User: The target is a peptidase M41 domain-containing protein from Gordonia.

Target sequence: MTTTHTVDRAQLAVAVHEAAHAVAGFVHGREIERVRLIDGDPEHAGACEFGHHPGGVPPVAVYAGTAAELRFSLGRRPTAHDVSARLAVHRDDRAMVASAGPYDLDHARGLVDRTWPAICELAAQLYGFAEVGPGDVLRALRVPSGARADACLADLRAGRRELAAREAHRMS

Starting nanobody, numbered sequentially along the chain: QVQLQESGGGLVQAGGSLRLSCAVSGITASDYFIYWYRQAPGKQRELVAIIFISGSTSYADSAKGRFTISRDNTKNTVYLQMDNLKPEDTAVYYCNALSSNYEYWGQGTQVTVSS

In silico complex, binder last:
């Protein structure tokens, strides 16, 4: 007999959030060490761990996590106000975007749109495996091997590339 | 009514092969992420493989190179081909379908690998 459960939306929302951190950070030149869900920690339900970078975590990646999570929970594309309002109540996130440029939020919202299928696939992997690595991020983004990889990532940053709709997950 | 029905389990000698089937009704399998999980006695349930809506796949390290998940949309059925089976693959195997709001579980099929 098949059993139906309401999905653990809180855990899936965390997975979406962390997947989007990973996508946005990677597209903006950060190395992924690992992405994971953290069981039993009320303050840190997930983590996206980047390698060392002199610029730290880019504000675009912070915005992308919140934007993707809101898209999941709202069932629609969040406005810039939706994202800003959500970040205003979270002290750590607010501090991490204090140095953001005037367009970083809109860039993050656009990147989430263009990479939504990848975010959904990574979230599904996180939900099931509790951890993903840099190879999983590359595969989800359909980044080619070799010399074309940098151009592919630059196109994602610039808005010239969008992952195909047929790859989209029904996360919203 | 949504139904996920696993079949194809059984007893097999180490080194052998089995193909598990997950027959899906009440939903379209290609609209969902489909997972194969397994649970051995006294152990936590673990994910073995995922097939994404796109048709792309992901595998646990223990399954890579030996197991293949696939989907036949004309039969609304998902398969797990298991080759080079080992005694540590002995478990109940479960099919699972995931969406943003609902998660459906099959009843499981027993796989037993004798040494």
């Amino acid at each position: 007999m098949t059993t139906t459960h309401t999905v653990d939306r809180a855990q899936l929302a965390v997975a979406v959030h962390e997947a989007a951190h990973a996508v946005a950070g990677f597209v903006h030149g950060r190395e992924i060490e690992r992405v994971r869900l953290i069981d039993g920690d009320p303050e840190h339900a997930g983590a996206c761990e980047f390698g060392h970078h002199p610029g730290g975590v880019p504000p675009v990646a912070v915005y992308a996590g919140t934007a993707a999570e809101l898209r999941f929970s709202l069932g629609r594309r969040p406005t810039a106000h939706d994202v800003s309002a959500r970040l205003a109540v979270h002290r750590d996130d607010r501090a991490m975007v204090a140095s953001a440029g005037p367009y970083d939020l809109d860039h993050a919202r656009g990147l989430v749109d263009r990479t939504w299928p990848a975010i959904c696939e990574l979230a599904a992997q996180l939900y099931g495996f509790a951890e993903v690595g840099p190879g999983d991020v590359l595969r989800a983004l359909r980044v080619p091997s070799g010399a074309r990889a940098d151009a592919c990532l630059a196109d994602l940053r610039a808005g010239r590339r969008e992952l195909a709709a047929r790859e989209a997950h029904r996360m919203s | 009514q949504v139904q996920l029905q696993e079949s194809g389990g059984g007893l097999v000698q180490a080194g052998g092969s089995l193909r598990l089937s997950c027959a899906v009704s009440g939903i379209t399998a290609s609209d969902y992420f489909i997972y194969w999980y397994r649970q051995a006695p006294g152990k936590q349930r673990e994910l073995v493989a995922i097939i994404f809506i796109s048709g792309s796949t992901s595998y646990a390290d223990s399954a890579k190179g030996r197991f293949t998940i696939s989907r036949d949309n004309t039969k609304n059925t998902v398969y797990l081909q298991m080759d080079n089976l080992k005694p540590e693959d002995t478990a109940v195997y479960y099919c699972n379908a995931l969406s943003s709001n609902y998660e459906y579980w099959g009843q499981g099929t027993q796989v037993t690998v004798s040494s």

Advisor: Every structure and binding outcome here comes from computation, not measurement.

User: Does the binder mutation Phe33→Arg help or harm binding?

Advisor: It harms predicted binding severely. In the starting binder, Phe33 of CDR1 rests against the target's Cys120, Ala124, His169 and Met171. With arginine, no reliable pose emerges, probably because this largely nonpolar patch accommodates a charge poorly.

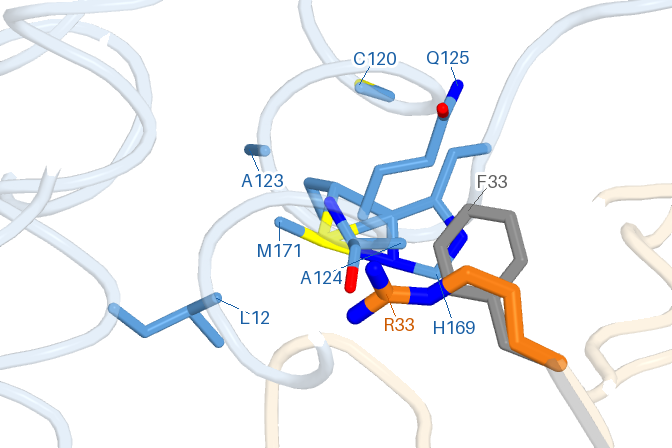
Phe33→Arg laid onto the earlier pose near target Cys120, Ala124 and Met171, with the old side chain gray, the new one orange and target residues blue. Dashes in these pictures mark polar contacts in a single prediction; the description keeps to bonds found in a majority of the models.

User: Does Ser100→Glu improve affinity?

Advisor: Yes, predicted affinity improves. This CDR3 position keeps its backbone hydrogen bond to target Arg9 and now lies against target Phe72 instead of Met171. The longer, acidic side chain may suit the arginine's surroundings. Elsewhere, binder Ser30 gains a backbone hydrogen bond and Asp31 a salt bridge, both with target Arg166. This becomes the best design so far.

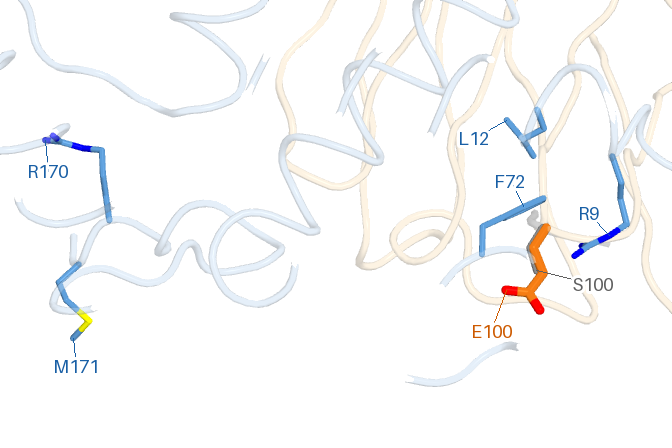
Ser100→Glu with target Arg9, Phe72 and Met171.

User: Should the variant with Tyr59→Gln, Tyr102→Phe and Glu103→Asp bind worse than the best design so far?

Advisor: Yes, it is predicted to bind worse. Binder position 59 still only grazes target Phe129, Phe102 settles against target Thr4, and Asp103 keeps the backbone pairing with target His5. However, the binder's CDR1 bonds to target Arg166 disappear. No single mutation can be blamed.

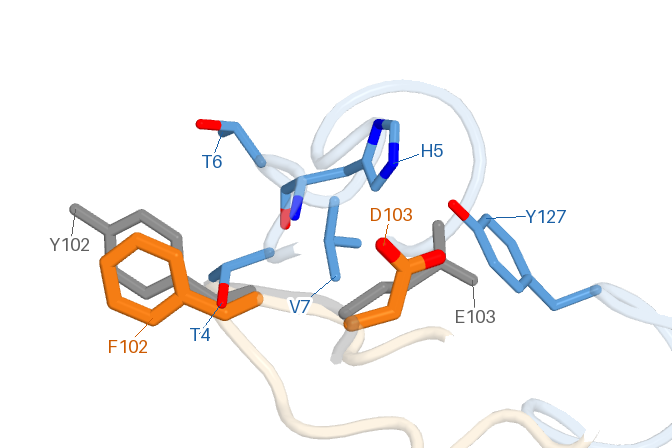
Glu103→Asp and Tyr102→Phe with target Thr4, His5 and Tyr127.

User: Do Ser54→Asn, Thr57→Ser and Glu100→Gln help or harm?

Advisor: They harm modelled binding greatly. In CDR2, Ser54 hydrogen-bonds to target Glu121 and the backbone of Glu167, whereas asparagine merely leans on Glu167. Binder Ser57 loses a faint contact, and Gln100 keeps glutamate's contacts without its charge. The lost bonds and charge may both matter.

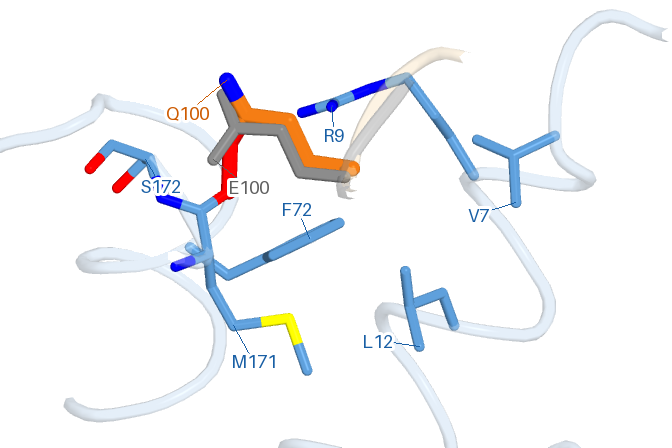
Glu100→Gln with target Arg9, Phe72 and Met171.

User: Does affinity improve with Ser30→Pro, Phe33→Met and Asn101→His?

Advisor: No, predicted affinity drops sharply, and the binder cannot be placed with confidence. The original residues all engage the target: Ser30 at Arg166, Phe33 at the helix around Ala124, and Asn101 at Val7 and Arg9. Which replacement matters most is unresolved.

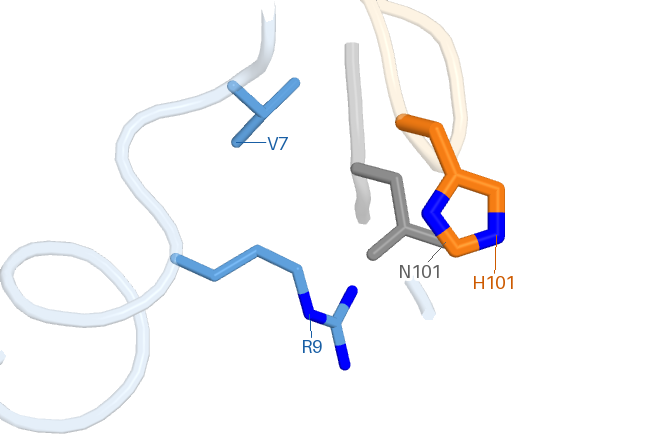
Asn101→His with target Val7 and Arg9.

User: Should Phe33→Ile alone weaken binding?

Advisor: Yes, predicted binding is far worse. Phenylalanine covers the target's Cys120, Glu121 and Ala124, while isoleucine reaches only Ala124, and the CDR1 bonds to target Arg166 go too. Being hydrophobic is apparently insufficient here: the broad, flat ring seems to matter.

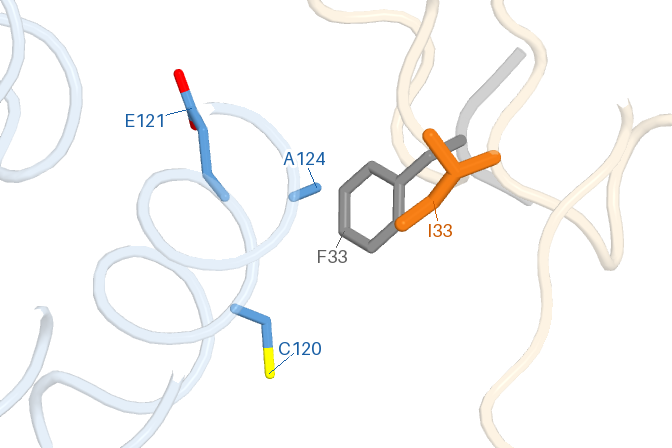
Phe33→Ile with target Cys120, Glu121 and Ala124.

User: Tell me plainly whether Phe33→Leu, Phe52→Gly and Ser56→Lys help or harm.

Advisor: They harm predicted binding badly, leaving no dependable pose. The binder gives up both rings that meet target Glu121 and puts a positive charge where Ser56 touches target Arg139. Lost packing and charge repulsion are plausible causes.

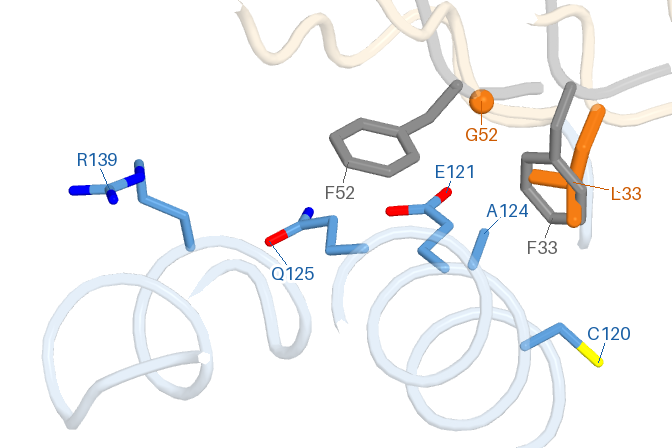
Phe33→Leu and Phe52→Gly with target Glu121, Ala124, Gln125 and Arg139.

User: Do Phe52→His, Glu103→Val and Tyr104→Leu improve affinity?

Advisor: No, computed affinity falls steeply. Binder His52 still meets target Glu121 and Gln125 but loses Arg139. In CDR3, Val103 keeps the backbone bond to target His5 and adds packing there, while Leu104 touches target Thr2 as well as Thr4. The added contacts evidently do not rescue this combination.

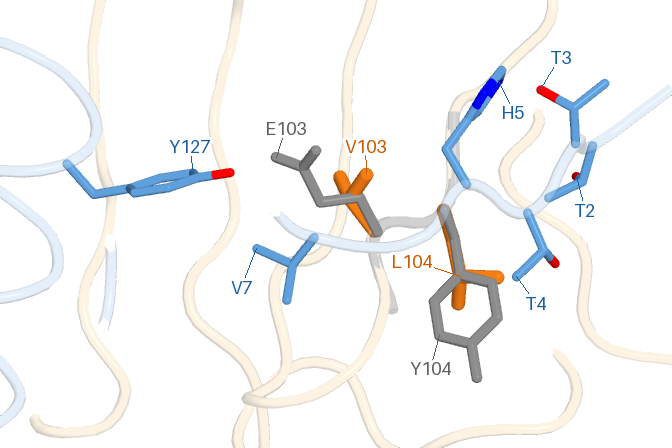
Glu103→Val and Tyr104→Leu with target Thr2, Thr4 and His5.

User: Should the Asp31→Gln variant bind worse than the best design so far?

Advisor: Yes, it is expected to bind far worse. Aspartate's salt bridge to target Arg166 gives way to a glancing contact with target Arg170, and binder Ser30 and Ile53 also let go of Arg166. This suggests that the negative charge helps position CDR1 in this design.

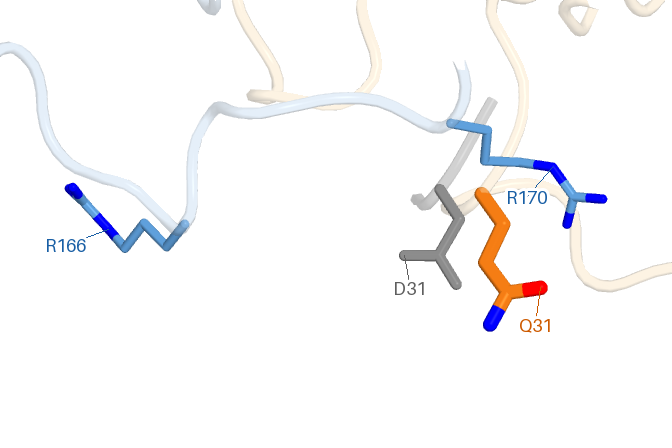
Asp31→Gln with target Arg166 and Arg170.

User: Do Phe33→Trp, Phe52→Asn and Ser54→Asn help or harm?

Advisor: They do great harm to predicted binding. Binder Trp33 still covers target Cys120 and Ala124, but binder Asn52 retains only target Glu121, losing Gln125 and Arg139, and binder Asn54 loses serine's hydrogen bonds. A weakened CDR2 could explain this, so tryptophan's own effect is unknown.

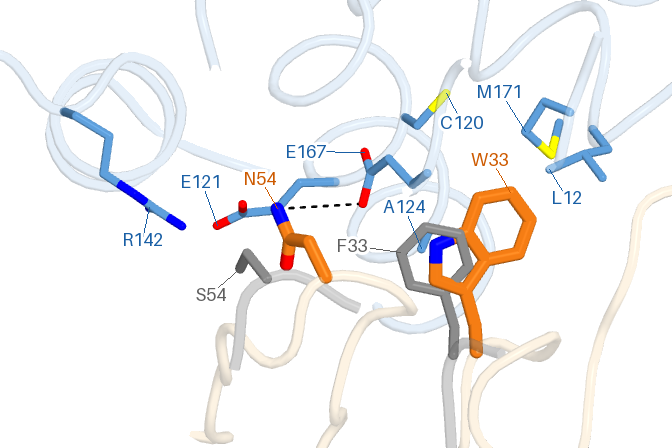
Phe33→Trp and Ser54→Asn with target Cys120, Glu121, Ala124 and Glu167.

User: Is affinity improved by Ser30→Asp, Ile53→Gln and Leu98→Phe?

Advisor: No, predicted affinity drops. Binder Phe98 adds target Leu12 and Ala124 to leucine's contacts with Val7 and Tyr127, and binder Gln53 adds target Arg170. Yet binder positions 30 and 31 lose their bonds to target Arg166, which may offset the extra packing.

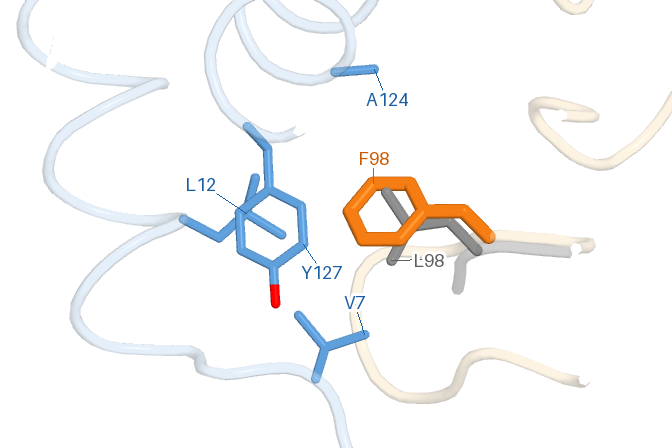
Leu98→Phe with target Val7, Leu12, Ala124 and Tyr127.

User: Should the variant with Phe52→Tyr, Ser99→Asp and Asn101→Asp bind worse?

Advisor: No, it is predicted to bind better. Binder Tyr52 keeps the ring's contacts, adds target Ala124 and hydrogen-bonds to target Gln125. In CDR3, Asp99 forms a salt bridge with target Arg170, where serine only brushes Val7, and Asp101 turns a hydrogen bond with target Arg9 into a salt bridge. Binder Tyr32 also engages Arg170. Pairing acids with arginines probably contributes, though no mutation is isolated. All three join Glu100 in the best design so far.

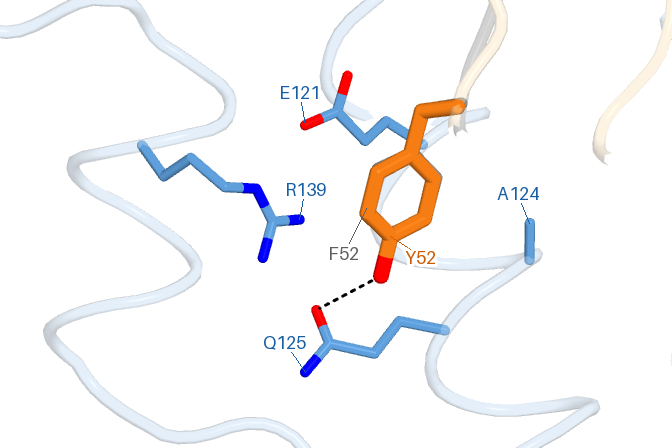
Phe52→Tyr with target Glu121, Ala124, Gln125 and Arg139.

User: Do Tyr32→Gly, Tyr59→Trp and Leu98→Tyr help or harm?

Advisor: They harm modelled binding severely, and no trustworthy complex results. Glycine removes the side chain holding target Arg170, and tyrosine may crowd leucine's place against target Val7 and Tyr127. Binder Tyr59 hardly meets the target beforehand, but its replacement could also contribute.

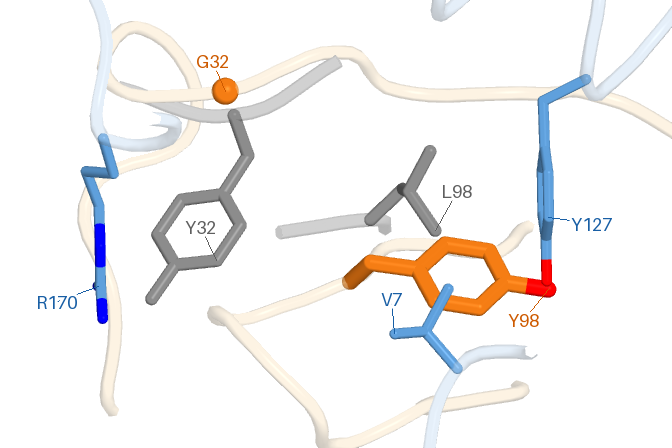
Leu98→Tyr and Tyr32→Gly laid onto the earlier pose, with target Val7, Tyr127 and Arg170.

User: Does affinity improve with Ile53→Thr, Ser56→Arg and Thr57→Tyr?

Advisor: No, predicted affinity drops greatly, with no convincing pose. Binder Ile53 and Thr57 make only marginal contact, but Ser56 sits against target Arg139 and hydrogen-bonds to Arg142. Another arginine there plausibly brings crowding and repulsion.

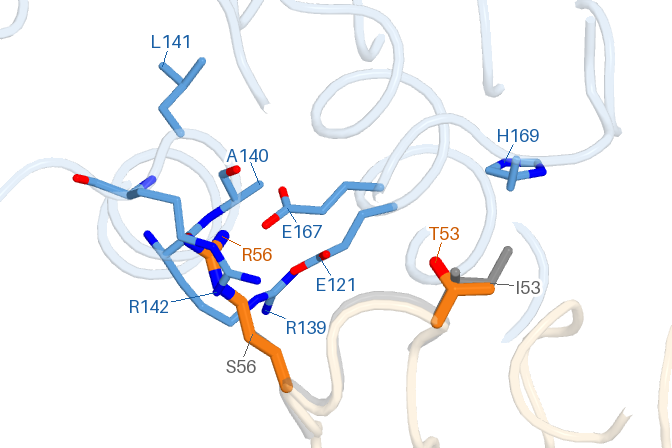
Ser56→Arg and Ile53→Thr with target Arg139, Arg142 and Glu167.

User: Should the variant with Asp31→Glu, Tyr32→Leu and Asp99→Glu bind worse than the best design so far?

Advisor: No, it is predicted to bind better, and all three mutations are kept. The contacts do not explain why. Binder Glu31 and Leu32 make no lasting contact, and Glu99 only skims target Val7, so these positions lose their bonds to target Arg166 and Arg170. Both negative charges remain, but those salt bridges appear dispensable here.

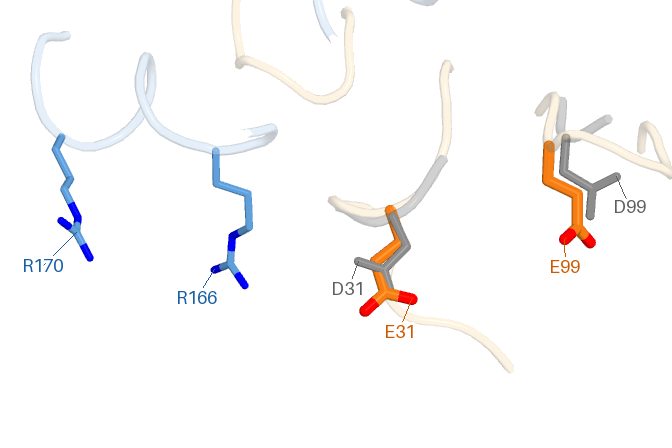
Asp31→Glu and Asp99→Glu with target Arg166 and Arg170.

User: Which design is best overall?

Advisor: The one carrying Asp31→Glu, Tyr32→Leu, Phe52→Tyr, Ser99→Glu, Ser100→Glu and Asn101→Asp. It is predicted to bind far better than the start, with a confidently modelled interface.

Final sequence: QVQLQESGGGLVQAGGSLRLSCAVSGITASELFIYWYRQAPGKQRELVAIIYISGSTSYADSAKGRFTISRDNTKNTVYLQMDNLKPEDTAVYYCNALEEDYEYWGQGTQVTVSS

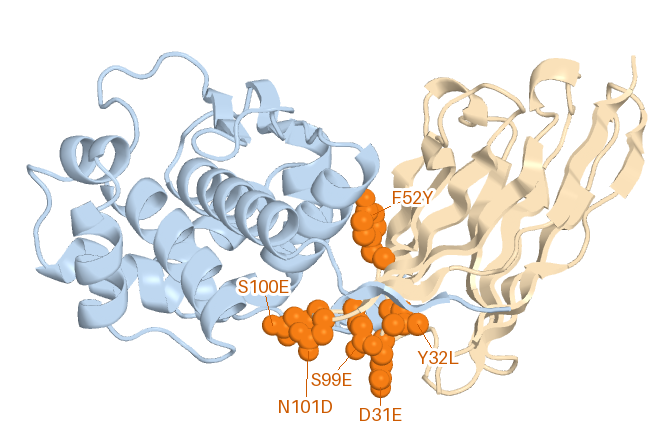
The final complex, with the target pale blue, the binder pale orange and side chains that differ from the start as orange spheres.

User: What does this target want from a binder?

Advisor: The predictions favor aromatic rings against the target helix spanning Cys120 to Gln125: phenylalanine at binder position 33 and tyrosine at 52. Nearby, the binder's small, polar Ser54, Ser56 and Ser58 supply hydrogen bonds to target Glu121, Arg142 and Arg139, while binder Leu47 and Ile50 cover target Phe129.

In CDR3, they favor Leu98 against target Val7 and Tyr127, followed by an acidic stretch, with Glu100 on target Phe72 and Asp101 paired with target Arg9. The backbones of binder residues 101, 103 and 105 bond to target Val7, His5 and Thr3. An acid also seems preferred at binder position 31, even without a steady salt bridge.

They weigh against replacing binder Phe33 or neutralizing position 31. Less certainly, because the mutations come in groups, they disfavor smaller residues at binder position 52, asparagine at 54, positive charge at 56 and aromatic rings at 98.